Changes to a minibinder against a DUF2240 family protein

Target, a DUF2240 family protein from Methanohalobium (possibly one domain of it): MKYGVVHVDELTKVVASVYKKKSSSELSLKEFEFALSFDFKWMSPDEASRVSDMAIESNIVYEQDGYINLNINLDNVSIPHDFKPSDELFKEKSIIEQIMEYITVTMNMDKQKVASLINEKQEEYSQLLYPEISAILVAKELGCDITPFYQKIYKKILQYD

Starting binder: MSEEDRKIFEYLATLTREELKEVAKDAAENAKDLPKAKMIISQAALMILIKEDEDEKRGIKNN

Predicted structure:
């Protein structure tokens, strides 16, 4: 995936909220996480630790000597007055969502059209395919490289492992 | 997933693409147990795709 996580927009707003409140571009890891959990009361301390990890991985901030520093321009981040992180901030995208996004980006295709092709594939097999299988069949027919998804789908089929 | 289901997957991995197609057809035609038929057909389809991609990337070199 060339452009990173689709949910980065919300993560950016969460991070920007902290730095705007603190009026600083440099915070210790504890200051950042404390703001999320105790100042904003948005999440648990464990969830705040996940946010700092995600922000570092997404290059929204960078870690240096126990401090985390902004790597974005706050003036470019628009935060709604009543902004609060949604439950979706911590959800990993399902495999079906990942495959659909891969197709939309790779083939420059609307998400609604991708969903329609997958539904047609399901109808072709009388709904006797898992949705993820229908999705990679569509991707394969469109000429996409579906190799990155085999292990993820295999593991999902064998969920009891 | 039961141990039986895992053994079915391992068995399907030993089959040729043509044999996998036949297994999928049989499962669809005898779909009295829809969840099991869906699992078998889905596993067979995945295995066919894996084998097709492996053949395409190798250019039929053997292996």

The site was a largely helical, hydrophobic surface formed by the target's I133, I136, L137, Y150, I153, Y154, I157 and L158, bordered by K140 and a loop carrying L128, L129 and Y130. The starting binder met it mainly through helix 3. Below, residues numbered up to 63 are the binder's, and those above 120 are the target's. All structures and changes in binding described here were computed, and none was measured. Each variant was built on and compared with the best design so far, called the reference.

Variant 1. A28R/Q43L/A45V. A28, in helix 2, had grazed the target's L128, while in helix 3 Q43 lay against I157 and A45 only brushed L129 and I133. Predicted affinity increased, and this variant became the reference. R28 hydrogen-bonded to S126 and the backbone of E124, and rested on Y125. L43 kept the I157 contact with a nonpolar side chain, and V45 reached L129, I133 and L137. Better filling of the hydrophobic surface and new bonds at its edge could both have contributed, but no change was tested alone.

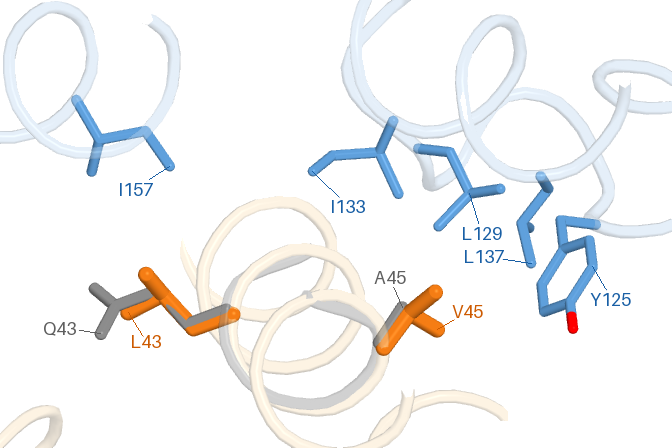
A45V and Q43L near the target's Y125, L129, I133, L137 and I157, with old side chains in gray, new ones in orange and target residues in blue. The close-ups each come from a single predicted structure, whose polar contacts are dashed; the discussion ignores those that don't recur across predictions.

Variant 2. S42V. In helix 3, S42 had sat against the target's Y130 and hydrogen-bonded to its backbone. The variant ranked far worse and was dropped. The binder could no longer be placed reliably on the target. Valine has no hydroxyl and branches close to the main chain, so it probably both lost the bond and crowded the loop.

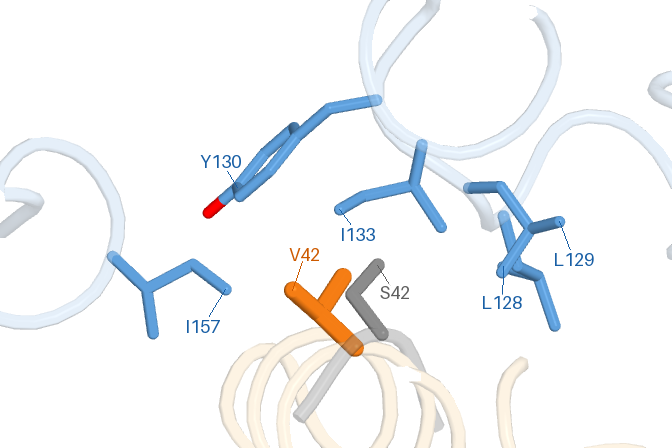
S42V with the target's L128, L129, Y130, I133 and I157.

Variant 3. R17K/K57E. Neither R17 in helix 2 nor K57 in helix 3 had made a lasting contact with the target. The pair was predicted to boost binding and was carried forward. The new residues also stayed clear of the target, although the binder's I50 gained a contact with Y154. The effect may have been indirect, through overall charge or helix position, but the contacts did not settle this.

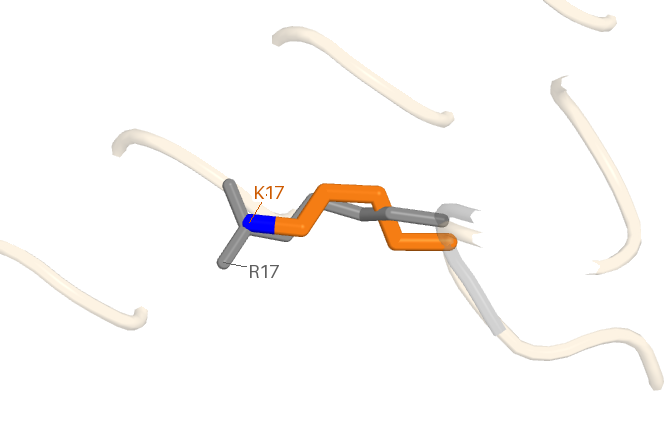
R17K, with no target residue near enough to be drawn.

Variant 4. F9K/L43F/E56Y. F9, in helix 1, had rested on the target's Y154 and L158, L43 had touched Y154 and I157, and E56 in helix 3 had formed a salt bridge with K140. Predicted affinity was essentially unchanged, so the reference stayed. K9 hydrogen-bonded to the backbone of I157, and F43 kept both of leucine's partners. Y56 made no stable contact, and I50 lost Y154. Either gains offset losses, or the lost contacts mattered little.

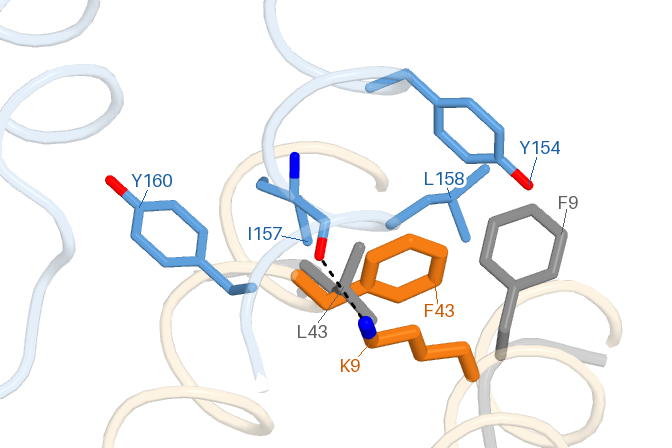
L43F and F9K with the target's Y154, I157, L158 and Y160.

Variant 5. M1F/R28E/L34F. The N-terminal M1 had touched the target's L158, R28 had engaged Y125 and the E124 backbone, and L34 in helix 3 had skimmed L128. This combination was expected to hurt binding and was not kept. F1 still met L158, F34 found no regular partner, and both E28 and the binder's A31 lay against L128. Glutamate cannot donate arginine's hydrogen bond and might be repelled by E124, a plausible cost that could not be separated from the other two changes.

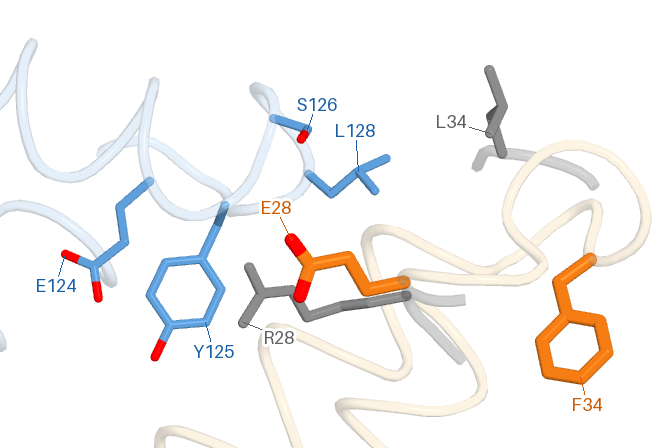
R28E and L34F with the target's E124, Y125, S126 and L128.

Variant 6. A37Y. A37, in helix 3, had no persistent target contact. Predicted affinity decreased sharply, and alanine was retained. Y37 made no such contact either, and A31 newly touched the target's L128, which did little to explain the drop. The large ring may have disturbed the way the binder's own helices fit together.

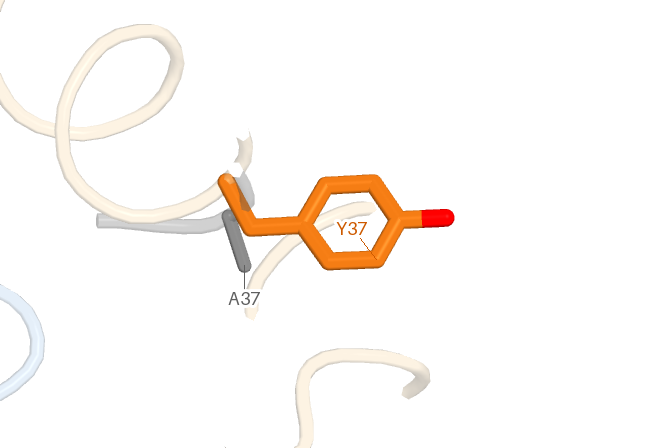
A37Y, with no target residue within drawing range.

Variant 7. K38I/S42L. K38, in helix 3, had stretched along the target's L128, L129 and Y130, next to the bond from S42 to the Y130 backbone. The two changes were predicted to diminish binding greatly and were discarded. No dependable bound arrangement emerged. As in variant 2, a larger nonpolar residue had replaced the serine, which may have been enough, so the effect of K38I remained unknown.

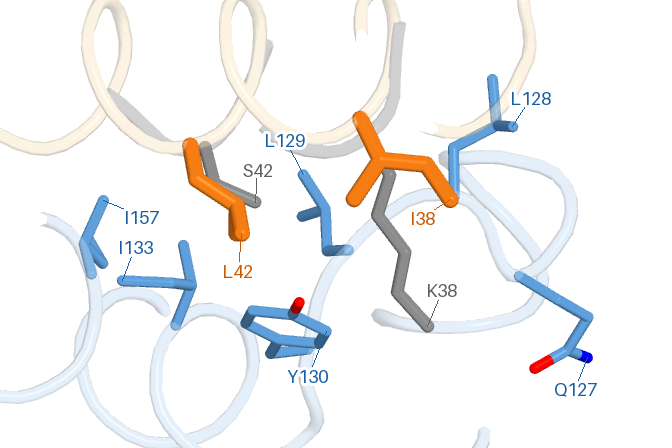
S42L and K38I with the target's Q127, L128, L129, Y130, I133 and I157.

Variant 8. L46Q. L46, in the middle of helix 3, had nestled among the target's I133, Y150 and Y154. The variant ranked worse, and the reference stood. Q46 kept I133 and hydrogen-bonded to the Y150 backbone, and V45 picked up L129. However, the binder's M47 and I50 lost Y154, and F9 lost L158. One hydrogen bond apparently could not pay for placing an amide in this hydrophobic patch and loosening the contacts around it.

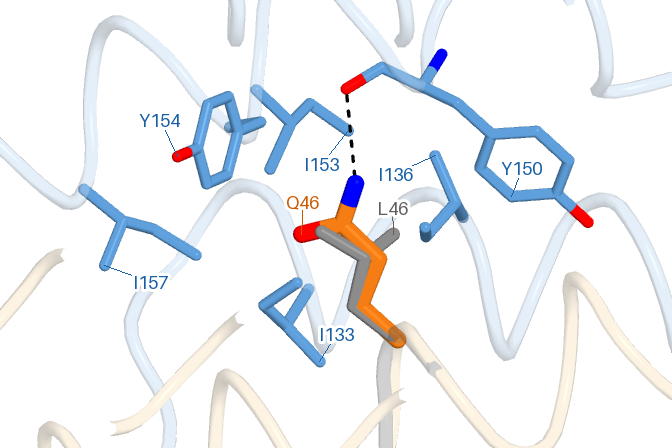
L46Q with the target's I133, I136, Y150, I153, Y154 and I157.

Variant 9. R6Y. R6, in helix 1, had no regular partner on the target. The change was expected neither to help nor to hurt, and was not adopted. Y6 found no partner either, suggesting that this position lay outside the working interface.

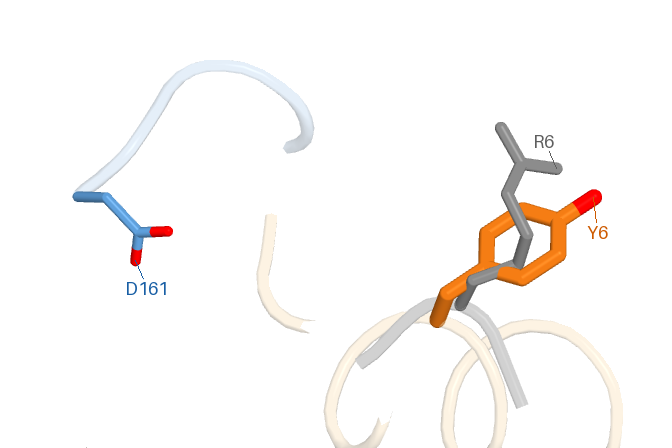
R6Y with the target's D161.

Variant 10. F9W. F9 had covered the target's Y154 and L158. Predicted affinity held about level, and phenylalanine stayed. W9 touched only Y154, while M47 and I50 lost their contacts with that tyrosine. Together with variant 4, this suggested an edge position that tolerates quite different side chains.

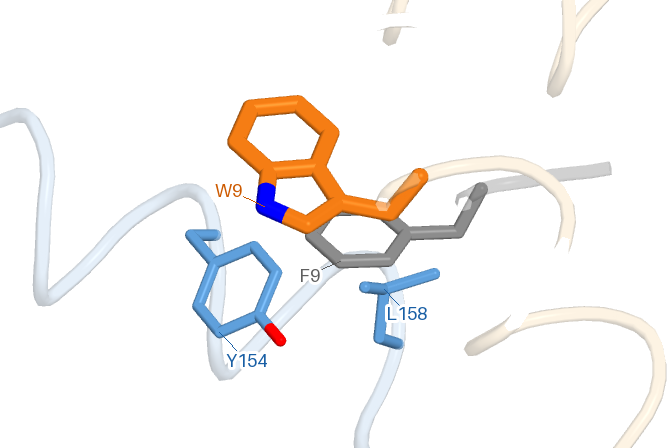
F9W with the target's Y154 and L158.

Variant 11. M39F. M39, in helix 3, had made only glancing contact with the target's Y130 and I157. This variant ranked better and replaced the reference. F39 settled against I157 and L158. The rigid, flat ring probably covered these aliphatic side chains more fully than the flexible methionine had.

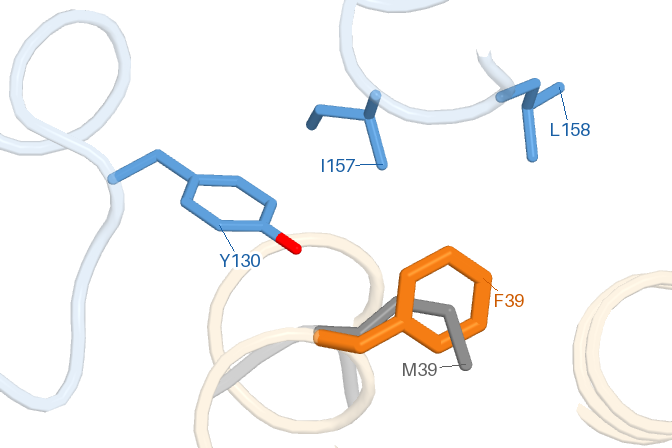
M39F with the target's Y130, I157 and L158.

Variant 12. S42W/I50Y. S42 had held the target's Y130 backbone, and I50, further along helix 3, had lain across Y150 and Y154. A large decrease in affinity was predicted, and neither change was kept. The position of the binder became uncertain, as it had with valine and leucine at 42. Lost hydrogen bonding and added bulk there were again the likely cause, leaving I50Y unjudged.

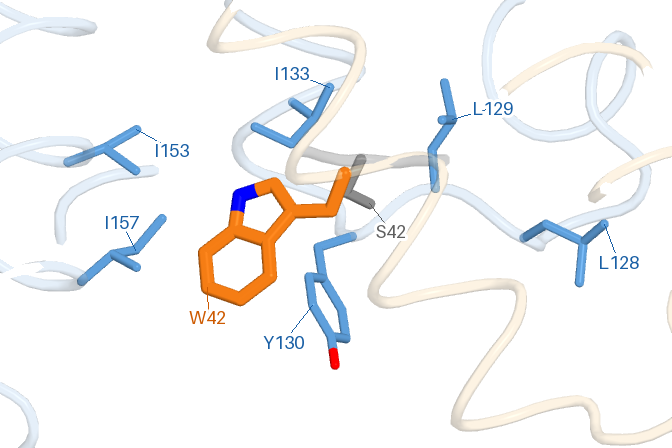
S42W with the target's L128, L129, Y130, I133, I153 and I157.

Variant 13. R58K. R58, near the end of helix 3, had not engaged the target. The variant ranked about level with the reference, which was retained. K58 likewise made no lasting contact, and keeping the same charge away from the interface presumably altered little.

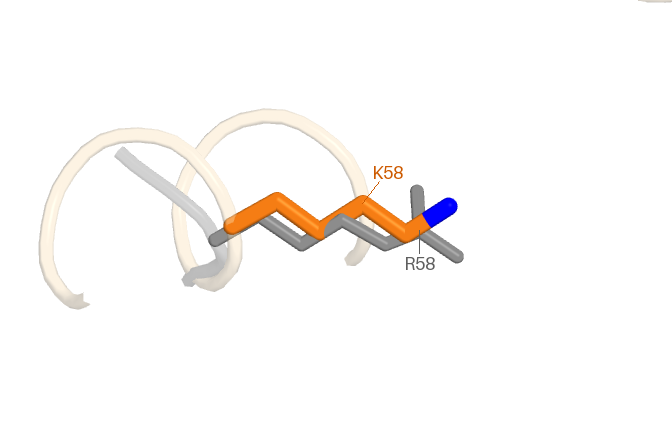
R58K, with no target residue close enough to show.

Variant 14. L34P. L34 had lightly touched the target's L128. The change left predicted binding much the same and was not carried forward. P34 grazed L128 too, and the E56 salt bridge with K140 disappeared. Proline is often tolerated at the start of a helix, which may explain its acceptance here. As in variant 4, losing that salt bridge brought no evident net cost.

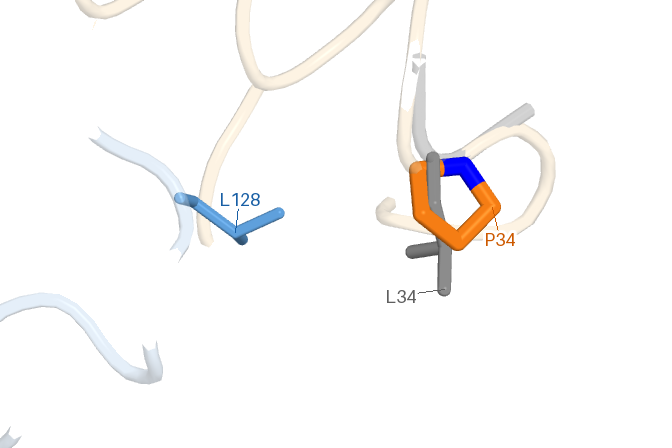
L34P with the target's L128.

Variant 15. I8L/A37Y/D55E. I8 in helix 1 and D55 in helix 3 had been free of stable target contacts, and A37 now just reached the target's L128. The set was expected to hurt binding severely and was rejected. None of the new side chains held a target contact. A37Y was the likely cause, since it had produced a large predicted drop by itself in variant 6.

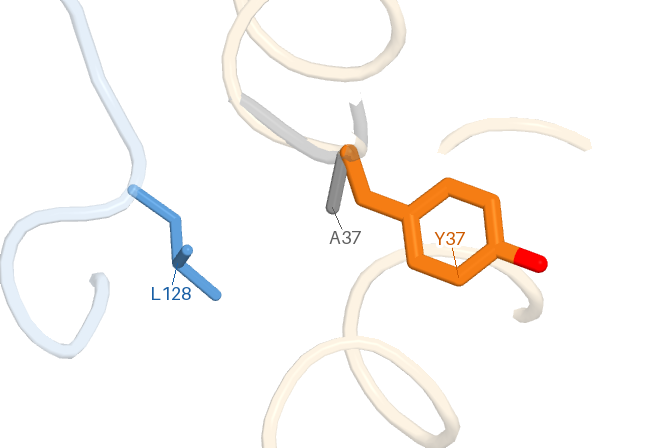
A37Y with the target's L128.

Variant 16. M1F/L34D. M1 had leaned on the target's L158, and L34 had brushed L128. Predicted affinity decreased, so the reference was unchanged. F1 kept L158, D34 had no steady partner, and A31 gained a contact with L128. Variant 5 had shown the same pattern, but both variants carried M1F and altered position 34, so the loss could not be assigned to either position.

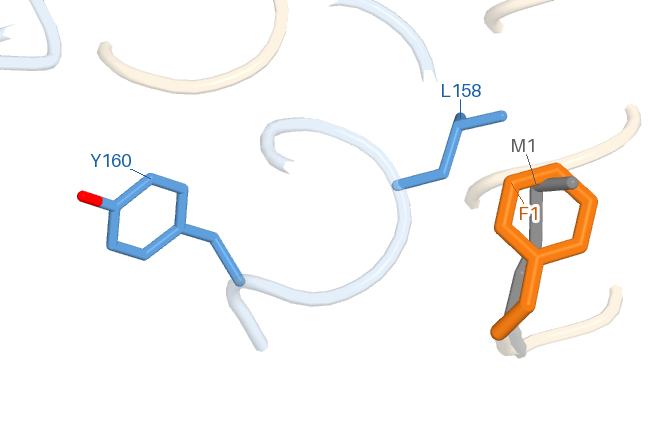
M1F with the target's L158 and Y160.

The best design overall was variant 11, carrying R17K/A28R/M39F/Q43L/A45V/K57E. It ranked far better than the starting binder, and its interface was predicted with confidence.

Final binder: MSEEDRKIFEYLATLTKEELKEVAKDARENAKDLPKAKFIISLAVLMILIKEDEDEERGIKNN

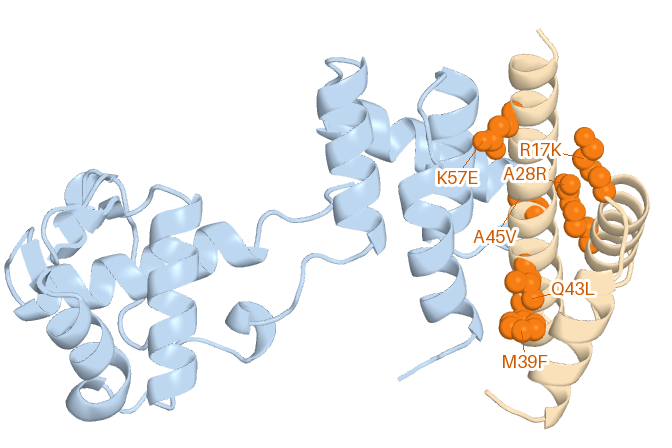
The whole final complex, with the target in pale blue, the binder in pale orange and the side chains that differ from the start as orange spheres.

For this target, the predictions favored a hydrophobic face on helix 3. The binder's V45, L46 and L49 covered the patch around the target's I133, L137 and Y150, while L43, M47 and I50 gathered on Y154. Support was clearest for leucine over glutamine at 46 and for phenylalanine at 39, against I157 and L158. At the target's loop, the predictions favored a small hydrogen-bonding serine at 42 facing the Y130 backbone, with K38 and I41 alongside. Arginine at 28, bonded to the E124 backbone, was also favored, though only tested in combination. At the other end, D53 paired with K140 and Y150 but was never varied, and the E56 salt bridge appeared dispensable. The predictions argued most strongly against larger nonpolar residues at 42 and tyrosine at 37, and also against a polar side chain at 46 and M1F combined with phenylalanine or aspartate at 34.